Designing a minibinder against the small subunit of Thermoproteus molybdopterin converting factor

Target, the molybdopterin converting factor small subunit: MRVKVRIMAPLYFGLDSVDQIRLELELPEGSTVEDVIDKIDSLYKGFKNKIIKNNKIIDMHDILVNGRSIDFLEGLKTKIKDNDLIIIVSPFGG

Starting binder, 85 residues: PSPEEKIREKQRMQALAILAFKKTMPDVVREVEEFQKENGEPDPELIKELKEKLNKLFQEFLEFLPKDYKNFLKDLARKGGGEGQ

In silico complex, binder last:
Amino acid sequence: MRVKVRIMAPLYFGLDSVDQIRLELELPEGSTVEDVIDKIDSLYKGFKNKIIKNNKIIDMHDILVNGRSIDFLEGLKTKIKDNDLIIIVSPFGG
Amino acid sequence: PSPEEKIREKQRMQALAILAFKKTMPDVVREVEEFQKENGEPDPELIKELKEKLNKLFQEFLEFLPKDYKNFLKDLARKGGGEGQ
Repeated sequence: MRVKVRIMAPLYFGLDSVDQIRLELELPEGSTVEDVIDKIDSLYKGFKNKIIKNNKIIDMHDILVNGRSIDFLEGLKTKIKDNDLIIIVSPFGG
Repeated sequence: PSPEEKIREKQRMQALAILAFKKTMPDVVREVEEFQKENGEPDPELIKELKEKLNKLFQEFLEFLPKDYKNFLKDLARKGGGEGQ
């Protein structure tokens, strides 16, 4: 399945890149939000460690699935669907 | 640079990143709105929730910074310029 990702991590990618990091990822059926983060980490080594600690999203960071925070869903275990829009908010990226 | 100067520089870069985040918030909302139109019906309540979440994150980011950087960001937002340029 294929998902669209927008990453807002200006400290990690540079201040001008907040709107410039857009990905389309191919993932197995049944993948979760954490699997999306793992895929991004494979492309941008170190990304996962800047946003996840102790199996949880670091404070003041968020991940949105179709505009809804994973805090209102199943957190990192939230299952994704084909054509989902994933937005990652990580202004402190480090 | 001293440890104190390294902390201060990190805080300055964080303040600039928060300003960049604030400037892109309308584009994020628009992207979710476009997603809704392409994949179903518009959901104004979800859009309202998203706007409130983004603004809450922005306020939390401001409170994380020292008071002088909070005032600095308010000044930059008013004047449209900044040290990051």

The binder lays two helices across the target's strands and loops. The site includes the target's nonpolar Met8, Met60, Ile87, Pro91 and Phe92, along with its charged Arg6, Arg22, Asp62 and Arg68. All structures and outcomes here come from computational prediction, not from laboratory measurement.

Each mutant is made from the running best, initially the starting binder, and compared with it. Residues belong to the binder unless marked as the target's.

1. What does p.Thr24Arg/p.Phe35Met/p.Leu46Val do? Result: Predicted affinity is essentially unchanged, so the starting binder stays. Arg24 adds a salt bridge to target Asp19, Met35 loses the phenylalanine's contact with target Asp84, and Val46 still meets target Gly67 and Arg68. Gains and losses may cancel.

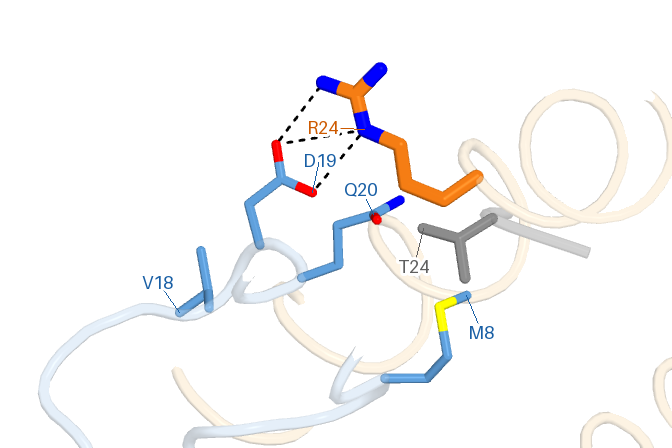
Close-up of p.Thr24Arg near target Met8, Val18, Asp19 and Gln20, with the old side chain gray, the new one orange and target residues blue. These views use one predicted model apiece and draw its polar contacts as dashes; the text goes by what most predictions agree on, which may be fewer bonds.

2. How does p.Phe61Tyr/p.Phe64Gln fare? Result: Affinity is expected to stay level, and the pair is not kept. Both positions lose target Phe92 but still touch target Met60, whose backbone gains a hydrogen bond from Tyr61. That bond may offset the lost aromatic packing.

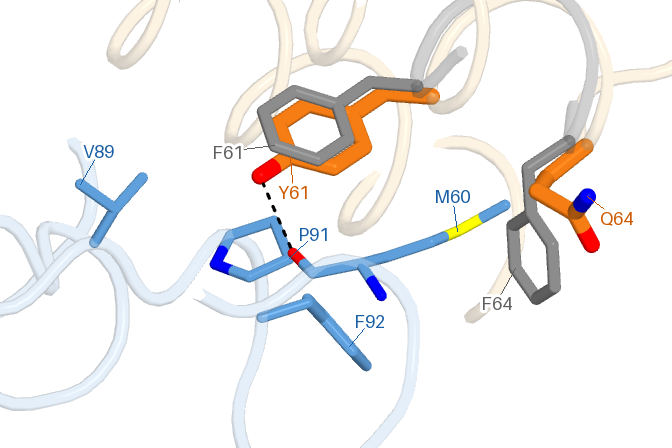
The p.Phe61Tyr/p.Phe64Gln pair beside target Met60, Val89, Pro91 and Phe92.

3. What follows from p.Val32Phe/p.Phe35Val? Result: Predicted affinity decreases, and the mutant is dropped. Val32 originally rests against target Gly67, and Phe35 against target Asn66, Asp84 and Leu85. The mutant cannot be placed reliably, so crowding at 32 and lost coverage at 35 are only possibilities.

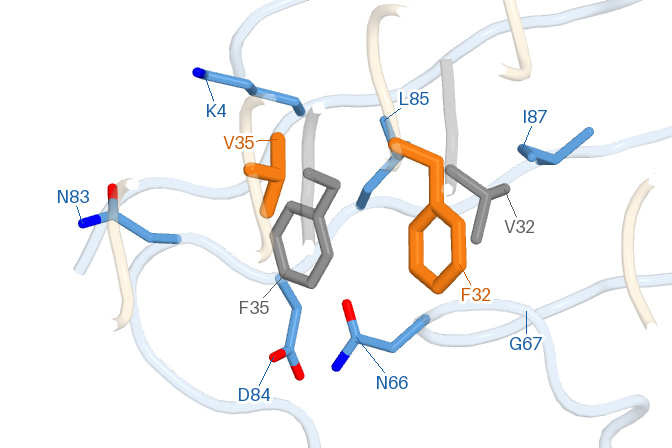
View of p.Val32Phe/p.Phe35Val with target Asn66, Gly67, Asp84 and Leu85.

4. Does p.Phe35His/p.Glu38Asp/p.Glu49Thr alter binding? Result: Little change is predicted, and the running best stands. His35 hydrogen-bonds to target Asn66, Asp38 has no stable partner, and Thr49 gives up the salt bridge to target Arg68. That bridge appears dispensable in this combination.

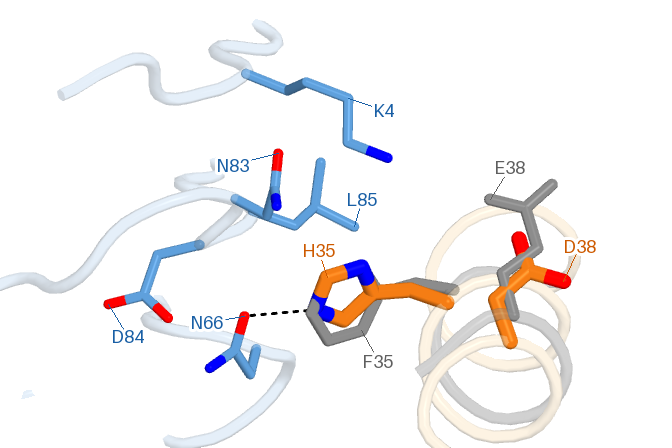
The p.Phe35His/p.Glu38Asp substitutions near target Lys4, Asn66, Asn83 and Leu85.

5. What is the effect of p.Val28Glu/p.Glu60Pro/p.Phe61His? Result: It is expected to reduce affinity greatly and is discarded. No dependable binding geometry emerges. Val28 had nestled against target Met8 and Ile87, and Phe61 against target Met60, Pro91 and Phe92. Polar replacements may suit these greasy patches poorly, and proline could disrupt the second helix.

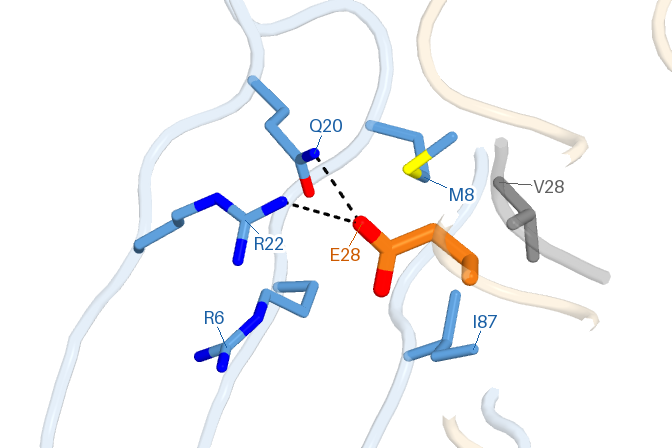
Close-up of p.Val28Glu among target Arg6, Met8, Gln20, Arg22 and Ile87.

6. How does p.Pro26Lys/p.Lys53Arg compare? Result: Predicted affinity increases sharply, making this the running best. Lys53 formed a salt bridge with target Asp62; Arg53 bridges both target Asp62 and Asp71 and lies against target Ser69. Its broad guanidinium group plausibly suits this acidic patch. Position 26 has no lasting target contact, but removing proline may steady the first helix, so neither substitution earns sole credit.

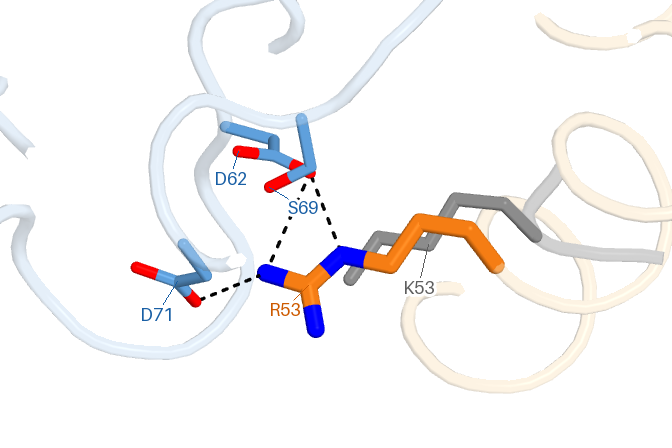
The p.Lys53Arg substitution with target Asp62, Ser69 and Asp71.

7. What happens with p.Leu16Phe/p.Glu49Leu/p.Glu60Tyr? Result: The set is predicted to diminish binding severely and is rejected. Beforehand, Leu16 grazes target Leu15 and Asp16, Glu49 pairs with target Arg68, and Glu60 hydrogen-bonds to the backbone of target Met60. The mutant's placement is too uncertain to show which change matters.

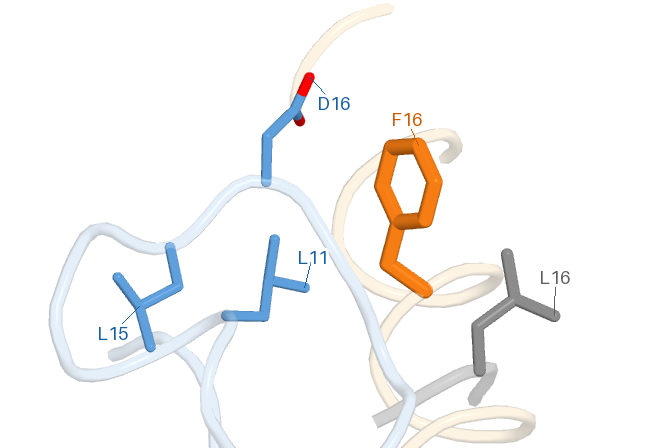
View of p.Leu16Phe beside target Leu11, Leu15 and Asp16.

8. Where does p.Ala17Pro/p.Val28Ile/p.Phe61Ser lead? Result: Predicted affinity decreases, so none is retained. Pro17 gains target Phe92 and Ile28 adds target Val89, but Ser61 hardly reaches the patch that phenylalanine covered. Losing that ring, or placing proline in a helix, may outweigh the new contacts.

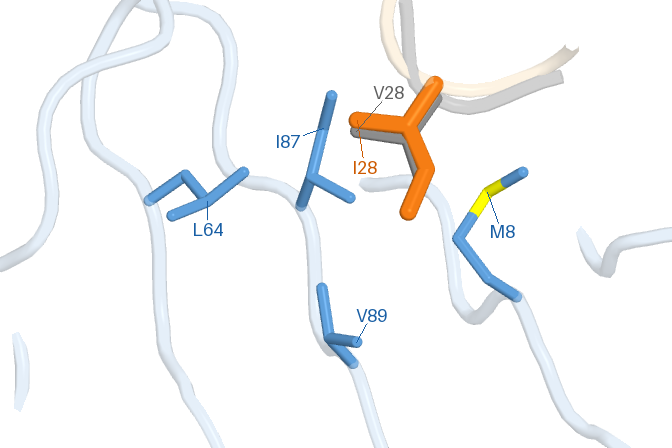
The p.Val28Ile substitution among target Met8, Leu64, Ile87 and Val89.

9. What about p.Glu49Asp/p.Leu57Tyr? Result: This pair is expected to reduce affinity and is set aside. The shorter Asp49 loses target Arg68 and Phe72. Tyr57 keeps target Met60 and hydrogen-bonds to target Asp62, while Phe61 loses target Pro91, suggesting that the added bulk may disturb nearby packing.

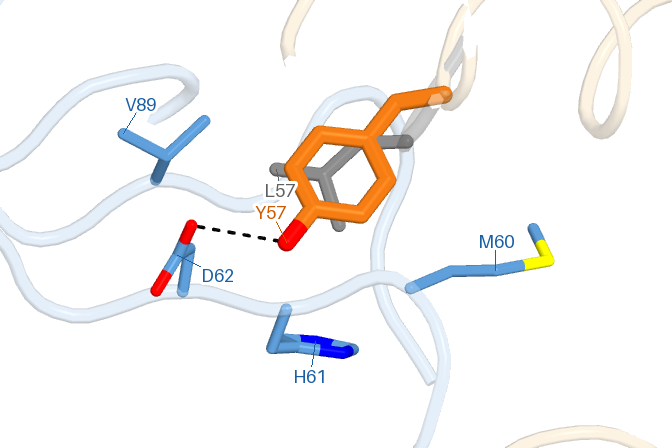
Close-up of p.Leu57Tyr with target Met60, His61, Asp62 and Val89.

10. How does binding respond to p.Ala20Gln/p.Glu60Ser? Result: Predicted affinity holds steady, leaving the running best in place. Position 20 trades target Pro10 and Val18 for target Gly93. Ser60 loses the hydrogen bond to the backbone of target Met60, which therefore seems nonessential.

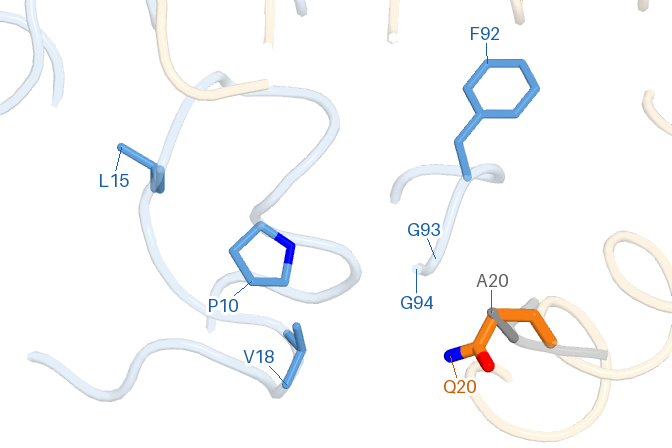
View of p.Ala20Gln near target Pro10, Val18, Phe92 and Gly93.

11. What comes of p.Val28Glu/p.Arg53Lys/p.Phe64Trp? Result: Predicted affinity decreases steeply, and the mutant is dropped. Lost contacts do not explain it: Glu28 still touches target Met8 and Ile87, Lys53 keeps both salt bridges, and Trp64 adds target Phe92. Burying a charge at 28 is a plausible cost, consistent with mutant 5, though neither mutant isolates it.

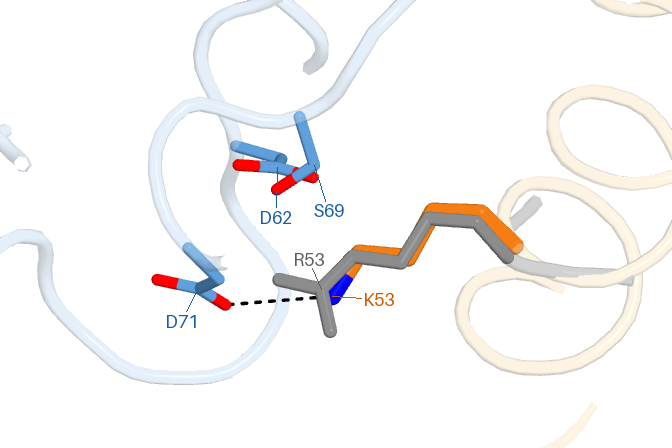
The p.Arg53Lys substitution beside target Asp62, Ser69 and Asp71.

12. What does p.Lys10Phe/p.Gln85Ser do? Result: It is expected to enhance affinity and becomes the running best. Neither position 10, in the first helix, nor position 85, at the chain's end, holds a target contact before or after. The contacts leave this gain unexplained.

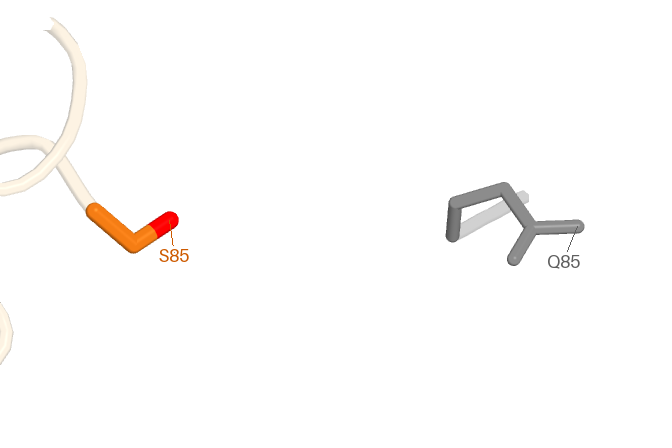
Close-up of p.Gln85Ser, with the earlier binder laid onto the mutant's pose and no target residue near enough to draw.

13. How does p.Thr24Ile/p.Asp27Phe/p.Arg53Ala fare? Result: A large decrease in affinity is predicted, and the set is rejected. Previously, Thr24 touches target Met8 and Asp27 sits near the like-charged target Asp19. Alanine cannot reproduce the polar bonds from Arg53 to target Asp62, Ser69 and Asp71. That loss may contribute, but the mutant yields no trustworthy complex.

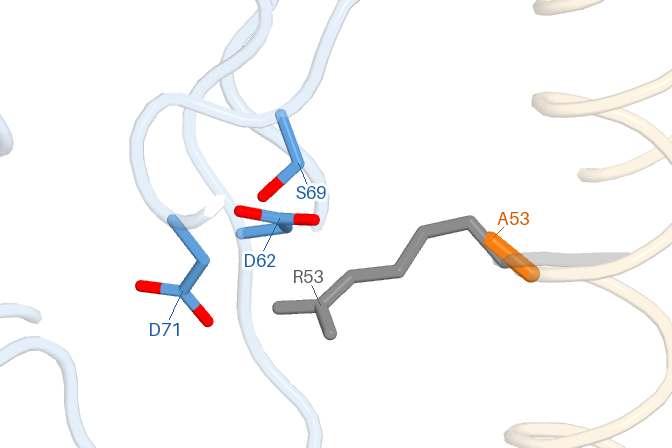
View of p.Arg53Ala, laid onto the earlier design's pose, with target Asp62, Ser69 and Asp71.

14. Does p.Ala20Asn/p.Pro66Lys/p.Gly84Ser alter binding? Result: The trio is predicted to boost binding and is carried forward. Asn20 brushes target Gly93 and Gly94, where alanine had no stable contact, and Phe21 gains target Ser90. Positions 66 and 84 remain without steady partners. Removing a helical proline may help, but the cause is unresolved.

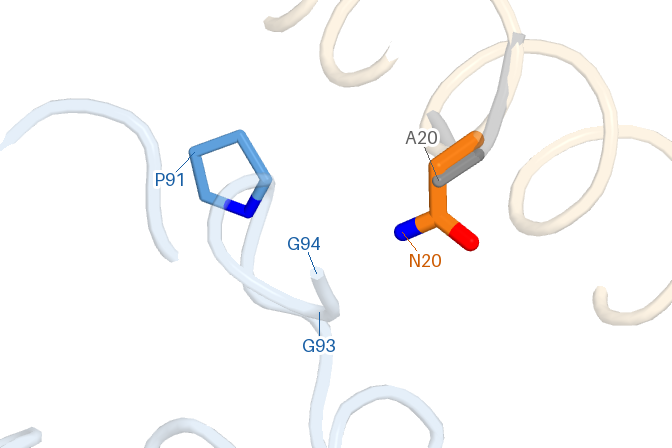
The p.Ala20Asn substitution near target Pro91, Gly93 and Gly94.

15. What is the effect of p.Arg53Gln/p.Leu57Ile? Result: Predicted affinity is about the same, so Arg53 and Leu57 stay. Gln53 loses both salt bridges but hydrogen-bonds to target Asp62, which Ile57 now also touches. Lys23 gains a salt bridge to target Asp19. A neutral polar residue can apparently serve at 53, at least alongside these changes.

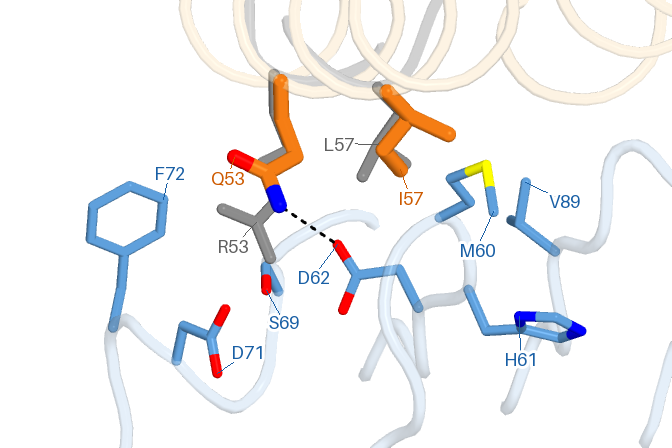
The p.Arg53Gln/p.Leu57Ile pair with target Met60, Asp62, Ser69 and Asp71.

16. How does p.Glu60Phe/p.Phe64Trp compare? Result: No appreciable shift in affinity is expected, and neither is adopted. Phe60, like glutamate, only skims target Met60, while Trp64 meets target Met60 and Phe92 as phenylalanine did. The larger side chains find no new partners.

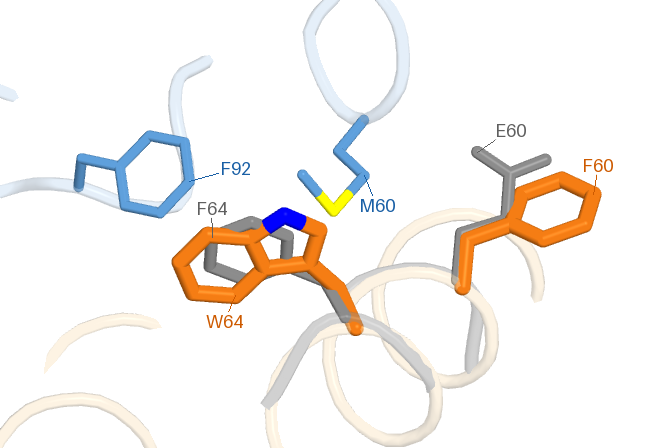
Close-up of p.Glu60Phe/p.Phe64Trp beside target Met60 and Phe92.

17. What follows from p.Leu46His/p.Leu50Lys? Result: The pair is predicted to diminish binding greatly and is discarded. His46 still lies against target Arg68, Lys50 loses a glancing contact with target Leu64, and Phe21 loses target Val89. These modest shifts hardly explain so large an effect. The leucines may support packing between the helices, and lysine may be unwelcome near target Arg68.

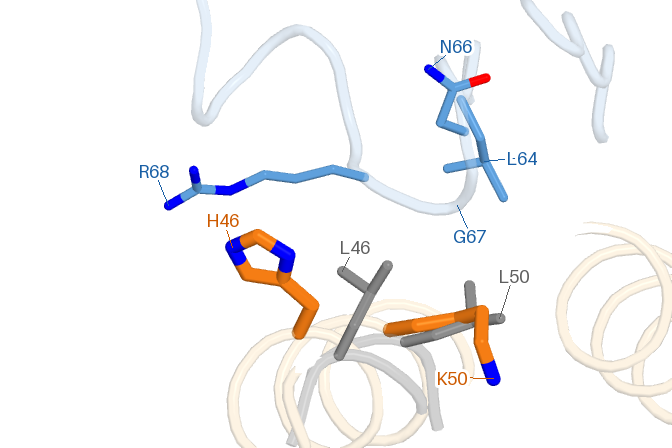
View of p.Leu46His/p.Leu50Lys with target Leu64, Asn66, Gly67 and Arg68.

18. What happens with p.Phe21Leu/p.Glu31Tyr/p.Glu60Leu? Result: Predicted affinity decreases, and the running best stands. Leu21 keeps target Pro91 but loses target Val89 and Ser90. Tyr31 hydrogen-bonds to target Gln20 and Arg22 but forfeits the salt bridges to target Arg6 and Arg22. These losses probably outweigh the closer packing of Leu60 against target Met60.

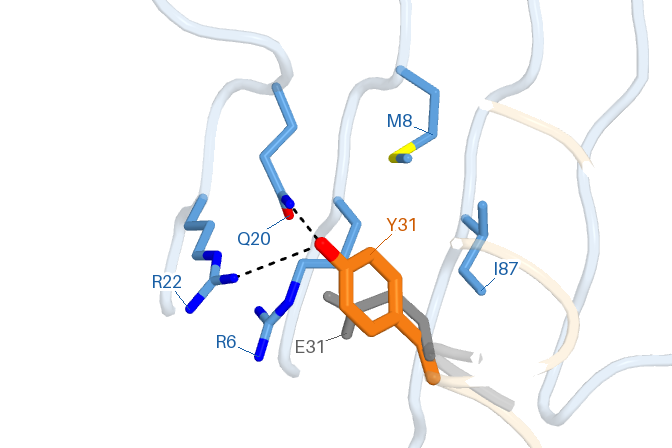
The p.Glu31Tyr substitution among target Arg6, Met8, Gln20, Arg22 and Ile87.

The overall best is mutant 14, carrying p.Lys10Phe/p.Ala20Asn/p.Pro26Lys/p.Lys53Arg/p.Pro66Lys/p.Gly84Ser/p.Gln85Ser. Its interface is confidently modelled, and its predicted affinity is far above the starting binder's.

Final sequence: PSPEEKIREFQRMQALAILNFKKTMKDVVREVEEFQKENGEPDPELIKELKERLNKLFQEFLEFLKKDYKNFLKDLARKGGGESS

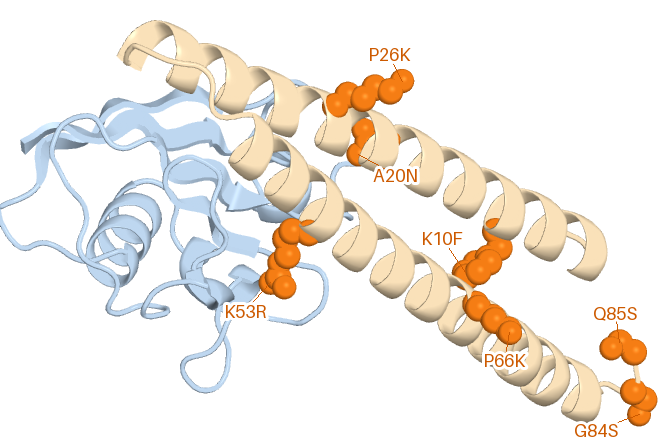
The whole final complex, with the target pale blue, the binder pale orange and side chains that differ from the start as orange spheres.

What does this target want from a binder? The predictions favor nonpolar side chains on its nonpolar patches: Phe21 on target Val89 and Pro91, Val28 on target Met8 and Ile87, and Leu57, Phe61 and Phe64 around target Met60. Val32, Phe35 and Leu46 cover the target loop from Asn66 to Arg68. Among polar contacts, they favor Glu31 facing target Arg6 and Arg22, and a long hydrogen-bond donor at 53 facing target Asp62, either arginine or, alongside Ile57, glutamine. Glu49 pairs with target Arg68 but seems less essential, and positions 35, 60 and 64 accept some variety.

Because the substitutions come in groups, the cautions are inferences. The predictions disfavor designs with a charge at 28, small residues at 53 or 61, polar replacements for Leu46 and Leu50 together, a bulky 32 combined with a small 35, or new prolines within the helices.